Reading a nanobody interface through its variants

The target is a DUF2325 domain-containing protein: MSVLVIGADEITPIRAVLHDLGAKKIEHWDARNENRVNRKPIPCDTECIVMLTSFLNHNTMKKIKNEAKKRKIPLVCAKRSVSCVYCEYCKIFNLNKEFSCYKG

The starting binder is a nanobody (VHH) of 121 residues: QVQLVESGGGVVQPGRSLRLSCAASGFEYITLRSGWYRQAPGKQRELVASILYVRGTTYYADSVKGRFTISRDNSKNTMYLQMNSLKPEDTAVYYCAKTAIASSYDLARVWGQGTQVTVSS

Folding the sequences together gives this model.
Amino acid sequence: MSVLVIGADEITPIRAVLHDLGAKKIEHWDARNENRVNRKPIPCDTECIVMLTSFLNHNTMKKIKNEAKKRKIPLVCAKRSVSCVYCEYCKIFNLNKEFSCYKG
Amino acid sequence: QVQLVESGGGVVQPGRSLRLSCAASGFEYITLRSGWYRQAPGKQRELVASILYVRGTTYYADSVKGRFTISRDNSKNTMYLQMNSLKPEDTAVYYCAKTAIASSYDLARVWGQGTQVTVSS
């Protein structure tokens, strides 16, 4: 699965989590690449978008959501944390129901 | 914090079997993967087998495929390595390891102390 991660400046722990969850190709648009969403379309080979909401403004998030909907690409919205990314990714793809991420 | 303790190593003749155990105790983080590594004298530590917890996917090094089997028993918080048809080339210190979510923002790698496996005729 080809995953595009948008947001944050550094995603090393998140990249490791996504690999373990089944992502084989991971592209990252960091804070300096955030404006790319406003100028260029998301790559045609992208199969899932992970949007790190702590680092994106409302207008940028809206554009990403609209593009994902238009192309029917799964969109995972999460805070920049490994636990949040793990949980939201698992929810979207119906993975690992043994961990309760936000029930407490 | 989590501690890993290996057991089941020893000296065996070629062609024989051993089963290694890795017991975990203490704080339990969300585990992403567990695995067995080995290091022979003068060589780099190499991954032998691993298991991804969410998808259950297993990996084996080419040198052990068909001979070794990784498994786990979550009720006992224990991971196993069944080693069949042992060869002198399998002689090494075997380590278990976990990669887990240690905090909201970080992963941690936790290692056991190692157990010696010696295969000699």

Residues are numbered sequentially along each chain, not by an antibody scheme. The site on the target includes a helical stretch carrying Val17, Asp20 and Leu21, another carrying Val82, Ser83 and Tyr86, a loop with Arg80 and Ser81, and the C-terminal tail. The nanobody's CDR1 and CDR2 loops lie across the region around target Asp20 and Tyr86, while CDR3 runs alongside target Arg80 to Ser83.

All the structures and binding effects described here are computed, not measured. Each variant is built on the best design so far, the baseline, and compared with it.

1. If I introduce A102V in CDR3, does binding go down? No, it is predicted to go up, and Val102 joins the baseline. Neither alanine nor valine makes steady contact with the target here, so the contacts don't explain the gain. A beta-branched side chain may help the loop hold its shape, but that is a guess.

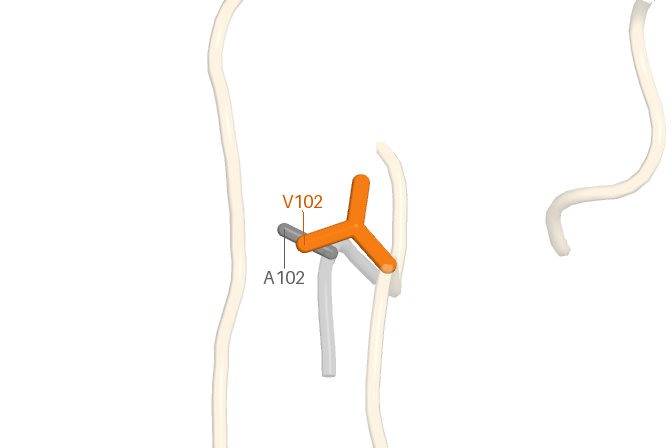
A102V has no target residue near enough to draw; close-ups show the old side chain in gray, the new one in orange and target residues in blue. Throughout, dashed lines are the polar contacts of just the one model drawn; the text goes by what most predictions agree on, which may be fewer bonds.

2. Is Y105D, also in CDR3, tolerated without loss of affinity? No, predicted affinity falls. The binder's Tyr105 rests against target Arg80 and Ser81, whereas aspartate only grazes those two and Val82. An acid near an arginine looks appealing, but the short side chain seems unable to replace the broad surface of the ring.

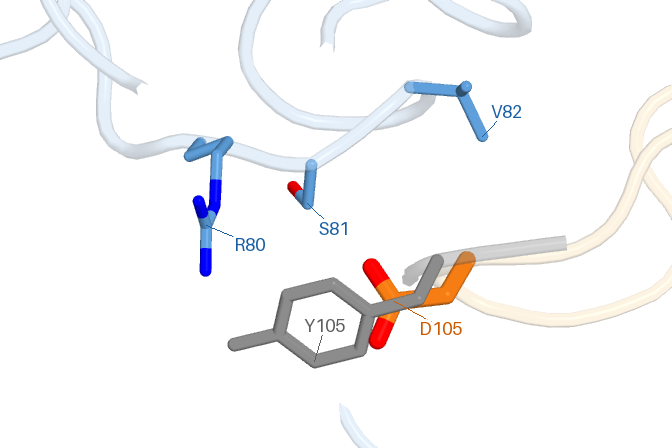
Y105D beside target Arg80, Ser81 and Val82.

3. Is Y105G harmful or helpful? Very harmful, according to the prediction. Glycine removes the whole side chain that lay against target Arg80 and Ser81, and the nanobody can no longer be placed on the target with confidence. Extra backbone flexibility may compound the loss of packing. Tyr105 stays.

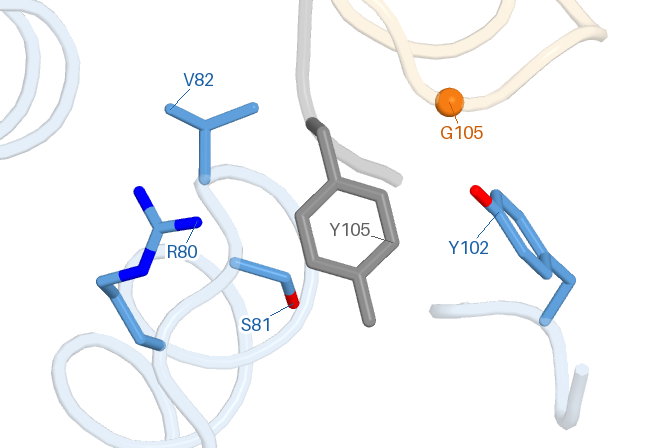
Y105G laid onto the earlier design's pose, with target Arg80, Ser81, Val82 and Tyr102.

4. If I make V54L in CDR2, does binding drop? Yes, in the model it does. The binder's Val54 sits among target Leu21, Tyr86 and Leu95, and with leucine no reliable binding arrangement emerges. Both side chains are hydrophobic, so the likely issue is fit: this patch seems to suit the shorter valine.

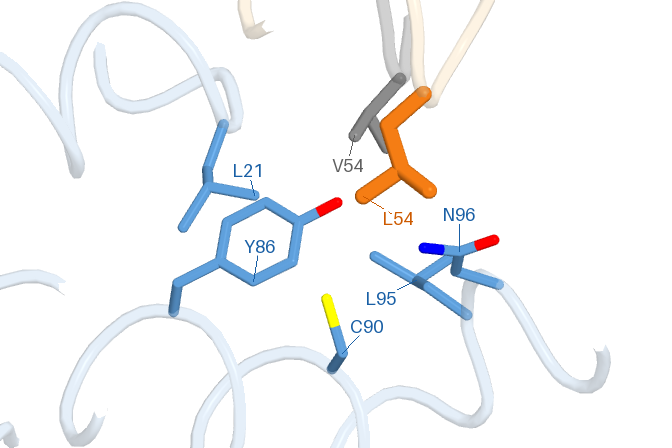
V54L among target Leu21, Tyr86, Cys90, Leu95 and Asn96.

5. Can CDR3 take S104Y without losing affinity? Yes, and predicted affinity even improves, so Tyr104 is carried forward. Serine here forms backbone-to-backbone hydrogen bonds with target Val82 and Ser83. Tyrosine keeps them, adds a backbone hydrogen bond to target Ser81, and packs against target Ser81, Cys84, Tyr102, Lys103 and Gly104. The binder's Ile101 also gains contact with target Tyr102. The ring probably helps by reaching from an already anchored backbone to the target's tail.

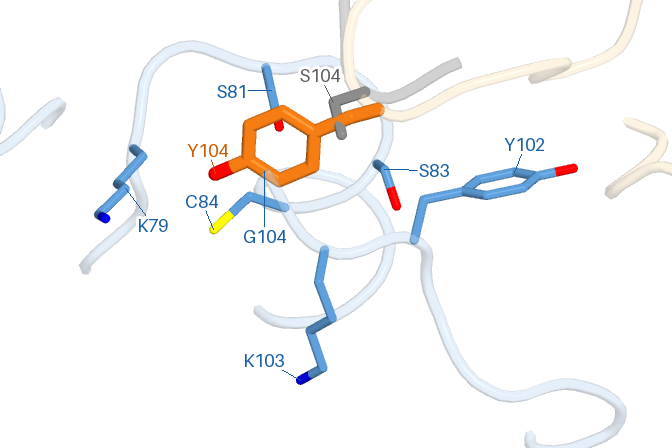
S104Y with target Ser81, Ser83, Cys84 and the stretch from Tyr102 to Gly104.

6. Do R55I in CDR2 and I101M in CDR3 together help or harm? They harm predicted binding, and neither is kept. Arg55 hydrogen-bonds to the backbone of target Leu21, while isoleucine only leans on that residue. Met101 retains the contacts with target Val82, Ser83 and Tyr86 but loses Tyr102. The binder's Tyr104 gains packing against target Ser83, yet gives up its hydrogen bond to Ser81 and its contacts with Cys84 and Lys103. The cost can't be assigned to either mutation alone.

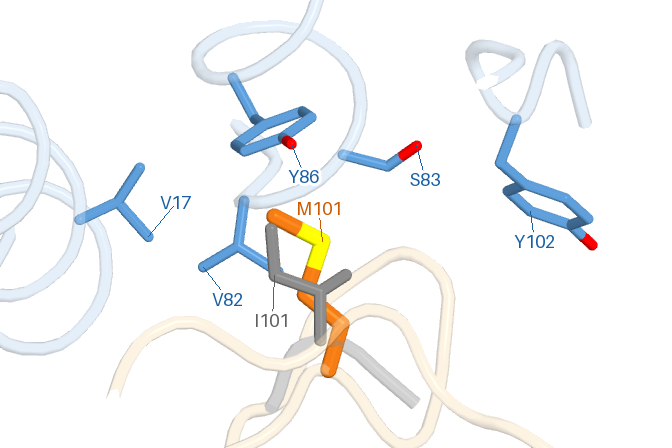
I101M with target Val17, Val82, Ser83, Tyr86 and Tyr102.

7. If I put R33H into CDR1, does binding weaken? Yes, the predicted drop is large. The binder's Arg33 forms a salt bridge with target Asp20 and a hydrogen bond to His19, and with histidine the modelled complex becomes uncertain. Histidine is shorter and mostly uncharged at neutral pH, so it probably supplies neither the reach nor the charge.

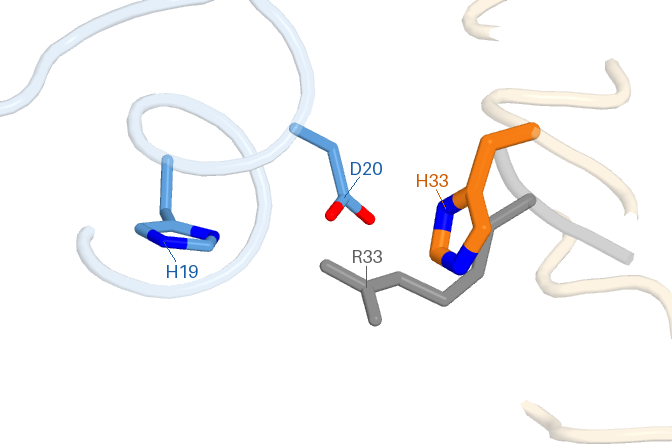
R33H next to target His19 and Asp20.

8. Does affinity survive E28W in CDR1? No, it is computed to fall sharply. Glu28 only brushes target Tyr102, and tryptophan finds no lasting contact. The losses appear in CDR3, where Ile101 loses target Tyr102, and Tyr104 loses its hydrogen bond to target Ser81 and its packing against Cys84. A bulky ring at the rim may disturb the fit around the target's tail indirectly.

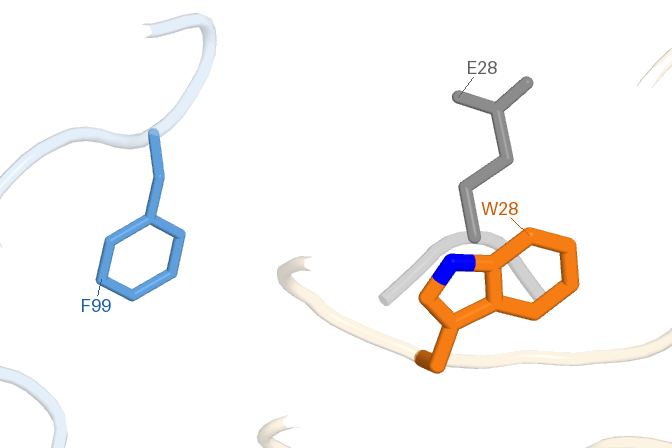
E28W near target Phe99.

9. Is I101L in CDR3 a help or a hindrance? A severe hindrance, the model suggests. Ile101 touches target Val82, Ser83, Tyr86 and Tyr102, spanning helix and tail, while the leucine variant has no dependable placement. Leucine has the same atoms but branches one carbon farther out, which suggests that shape matters here as well as hydrophobicity.

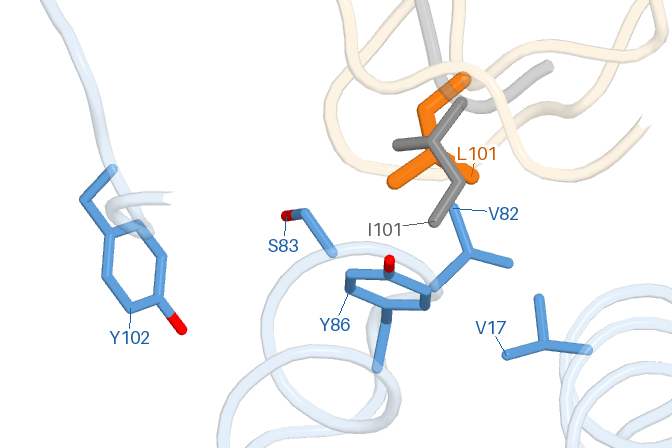
I101L surrounded by target Val17, Val82, Ser83, Tyr86 and Tyr102.

10. If I introduce L52Q in CDR2, does binding go down? No, predicted binding holds about steady, and the baseline keeps Leu52. Leucine lies against target Asp20, glutamine hydrogen-bonds to it instead, and the binder's Arg33 adds packing against the same aspartate. The new bond may merely repay the cost of taking polar groups out of water.

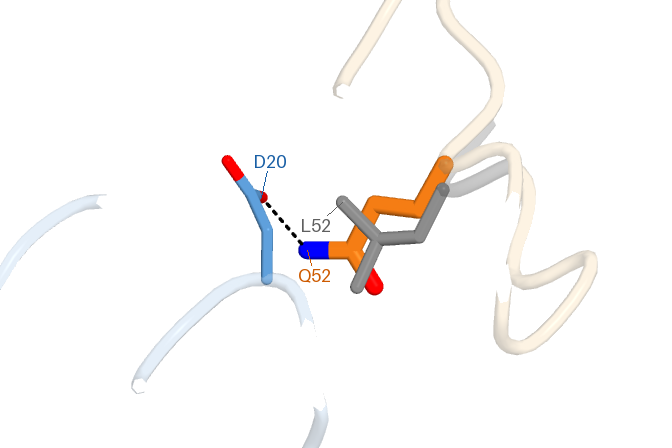
L52Q beside target Asp20.

11. Is I30L in CDR1 tolerated with affinity intact? No, much of the predicted affinity is lost. The binder's Ile30 packs against target Tyr86 and Tyr102, and with leucine the model cannot settle on a bound position. As at binder position 101, isoleucine's particular branching may be what fits against these two rings.

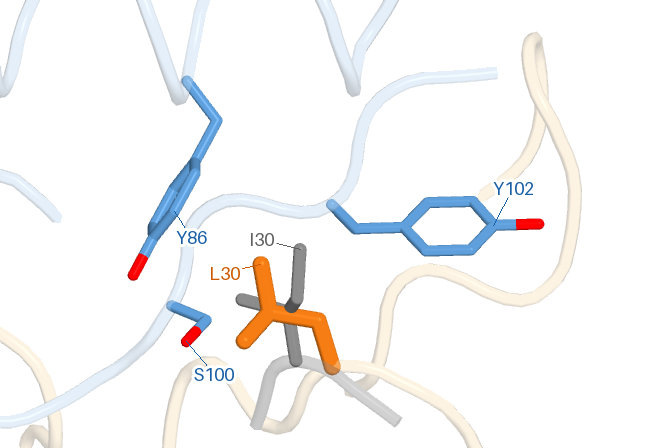
I30L with target Tyr86, Ser100 and Tyr102.

12. Is L107V in CDR3 helpful or harmful? Strongly harmful, by the computed result. Leu107 covers a hydrophobic patch made of target Pro13, Val17 and Val82. The valine variant yields no trustworthy complex to inspect, but a side chain one carbon shorter may fail to bridge the two helical stretches.

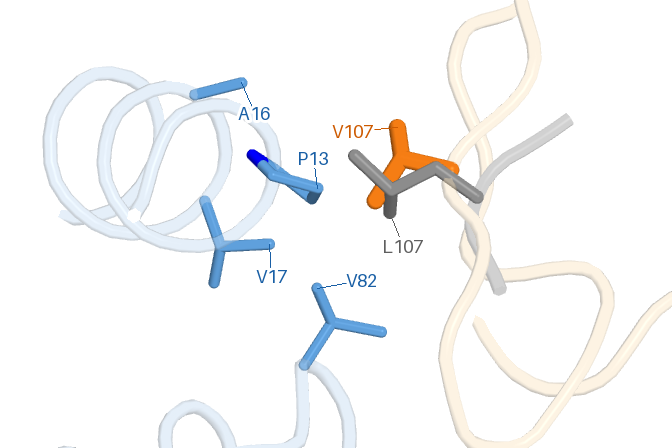
L107V facing target Pro13, Ala16, Val17 and Val82.

13. If I try I101E, does binding fall? Yes, it is predicted to fall steeply, and the nanobody's position on the target becomes doubtful. Glutamate brings a charge to the spot where Ile101 meets target Val82, Ser83, Tyr86 and Tyr102. None of them offers a positive partner, so burying an acid there is probably costly.

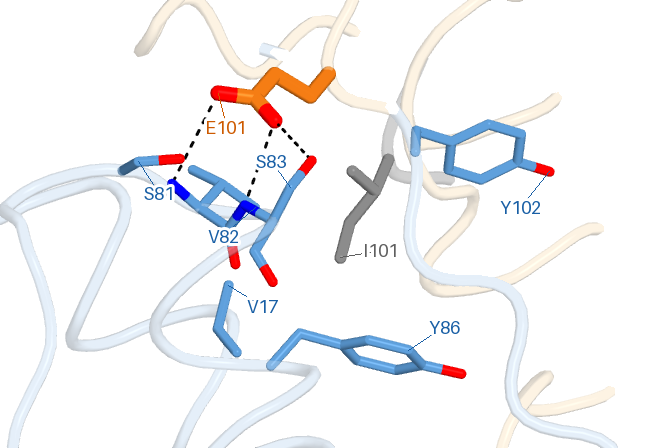
I101E among target Val17, Ser81, Val82, Ser83, Tyr86 and Tyr102.

14. Can the binder accept L107W at no cost in affinity? No, the expected cost is large. Leucine's contacts with target Pro13, Val17 and Val82 give way to a complex too uncertain to read. Tryptophan may be too bulky, and since the smaller valine also fares badly, the patch appears selective for leucine's size and shape.

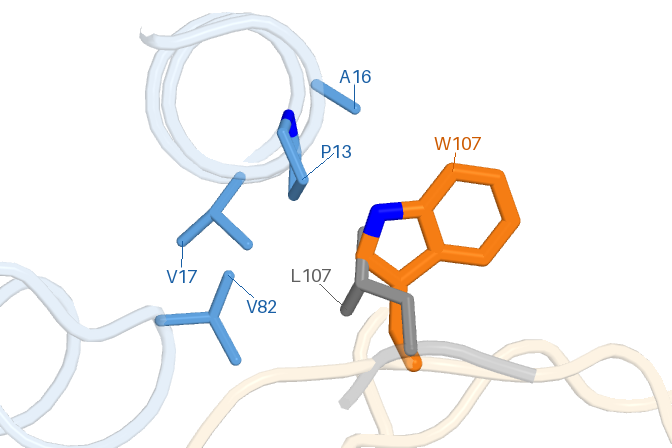
L107W with target Pro13, Ala16, Val17 and Val82.

15. Is Y105D harmful or helpful now that the baseline carries Tyr104? Harmful again in the prediction, this time by a wide margin. Tyr105 packs against target Ser81 in this baseline, and aspartate keeps that contact while adding a salt bridge to target Arg80. However, the binder's Tyr104 loses its hydrogen bond to target Ser81 and its contact with Cys84, and binder Ile101 loses target Tyr102. The new charge pair seems too little to offset a looser CDR3.

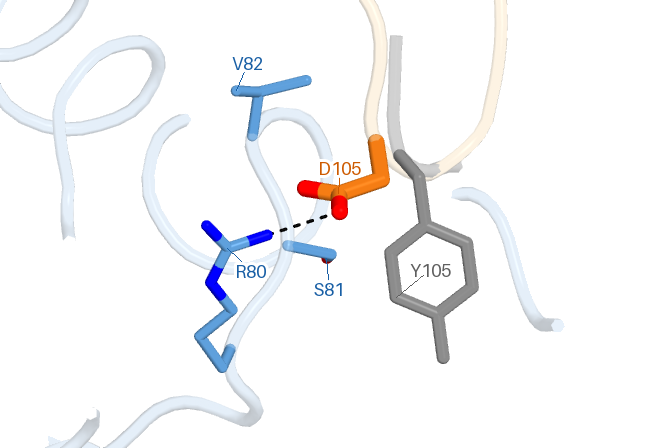
Y105D alongside target Arg80, Ser81 and Val82.

16. If I combine Y104D and Y105D, does binding go down? Yes, modelled binding is far weaker. Asp104 still touches target Ser81, pairs its backbone with Val82 and makes a hydrogen bond to Ser83, but the packing against target Cys84 and the tail is gone. Asp105 trades contact with target Ser81 for a salt bridge to Arg80. Binder Ile101 also loses target Tyr102, and binder Leu107 loses target Val82. Charge again looks like a poor substitute for aromatic surface, though the share due to Y104D isn't isolated.

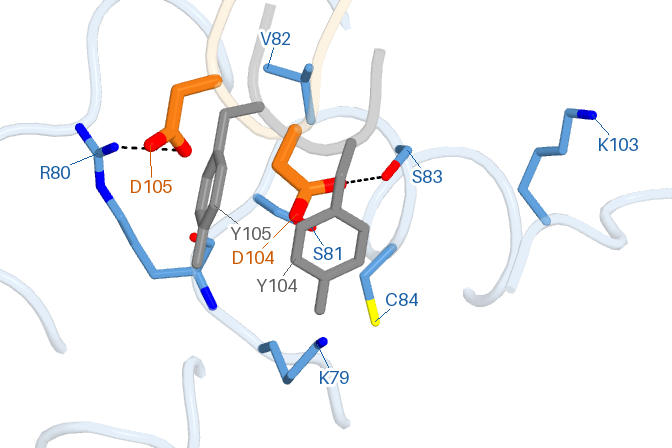
Y104D and Y105D with target Lys79 through Cys84, and Lys103.

17. Are L52T in CDR2 and T99R in CDR3 tolerated together without loss of affinity? Yes, predicted affinity even rises, and both enter the baseline. Thr52 rests against target Asp20 as leucine did. Thr99 has no steady contact, but Arg99 forms a salt bridge with that aspartate, and the binder's Arg33 gains packing against it too. The added salt bridge is a plausible source of the gain, although neither mutation is tested alone.

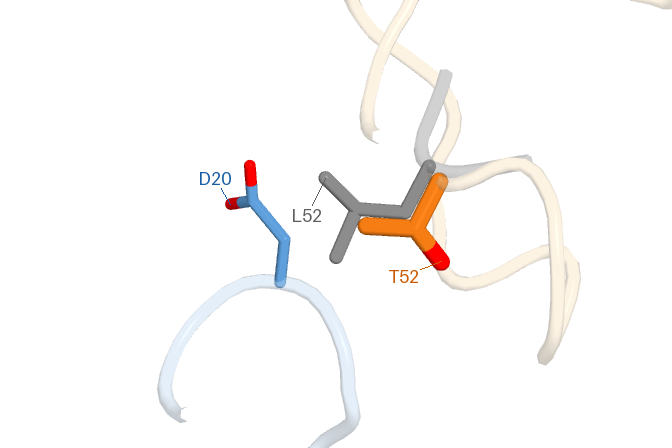
L52T next to target Asp20.

18. Does E28T help or harm? Neither, as far as the prediction can tell, so Glu28 stays. Glutamate skims target Phe99 in this baseline, and threonine makes similarly faint contact with target Tyr102. The position doesn't seem to need its charge, which points to bulk as the trouble with E28W.

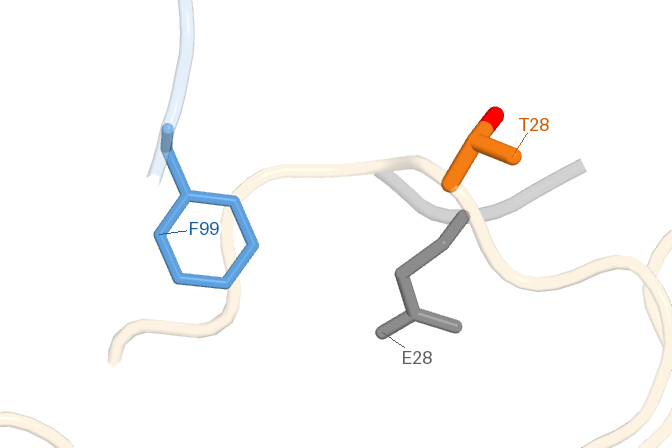
E28T near target Phe99.

19. If I introduce S103R in CDR3, does binding drop? Yes, a heavy drop is predicted, and Ser103 is retained. Serine lightly touches target Val82, Ser83 and Tyr102, while arginine grazes only Val82. Binder Val54 gains contact with target Asn96, but binder Ile101 loses target Tyr102, and binder Tyr104 loses its hydrogen bond to target Ser81 and its packing against Cys84. A long, charged side chain here may unsettle its neighbors.

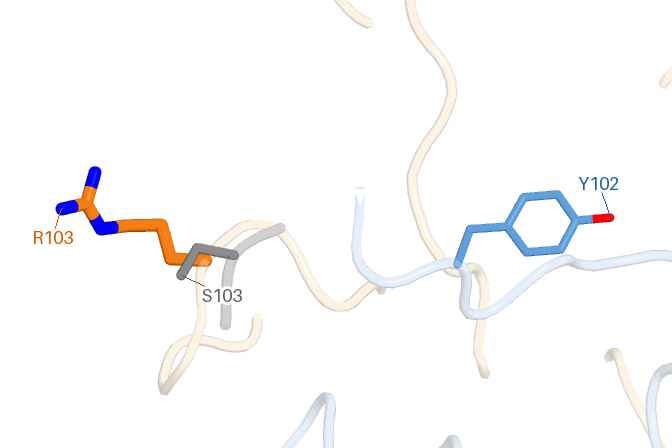
S103R beside target Tyr102.

The best design overall carries L52T, T99R, A102V and S104Y. It is predicted to bind far better than the starting nanobody, and its interface is modelled with confidence.

Its sequence is: QVQLVESGGGVVQPGRSLRLSCAASGFEYITLRSGWYRQAPGKQRELVASITYVRGTTYYADSVKGRFTISRDNSKNTMYLQMNSLKPEDTAVYYCAKRAIVSYYDLARVWGQGTQVTVSS

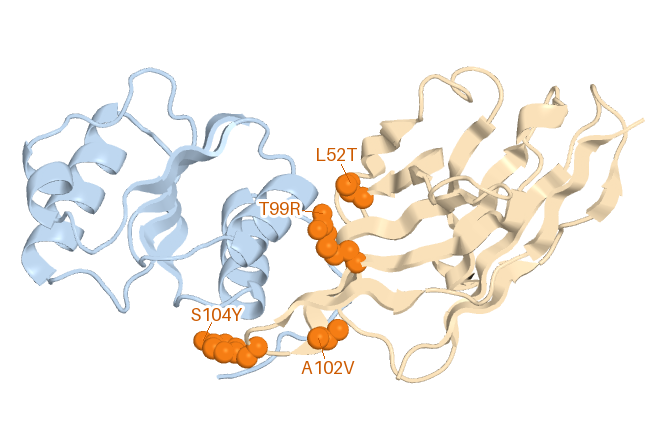
The whole final complex, with the target in pale blue, the binder in pale orange and the side chains that differ from the start as orange spheres.

So what does this target want from a binder? The predictions favor a closely fitted hydrophobic center. Binder Ile30 and Ile101 lie against target Tyr86 and Tyr102, binder Val54 sits among target Leu21, Tyr86 and Leu95, and binder Leu107 covers target Pro13 and Val82. Each appears to need an aliphatic side chain of a particular shape, since even swaps among isoleucine, leucine and valine lower predicted binding.

Around target Asp20, the predictions favor long, positively charged side chains: Arg33 on the binder, joined by Arg99 in combination with Thr52. Binder position 52 is comparatively forgiving. Near target Ser81 they favor aromatic rings, with binder Tyr105 against the loop and Tyr104 reaching the target's tail while its backbone pairs with target Val82 and Ser83. Valine at binder position 102 is also preferred to alanine, for reasons the contacts don't reveal.

The changes to avoid, on these predictions, are trading the binder's Tyr104 and Tyr105 for aspartate even when a salt bridge results, stripping position 105 to glycine, putting an acid at 101 and shortening Arg33 to histidine. Large side chains are also risky at lightly engaged binder positions such as 28 and 103, where they come with lost contacts at Ile101 and Tyr104.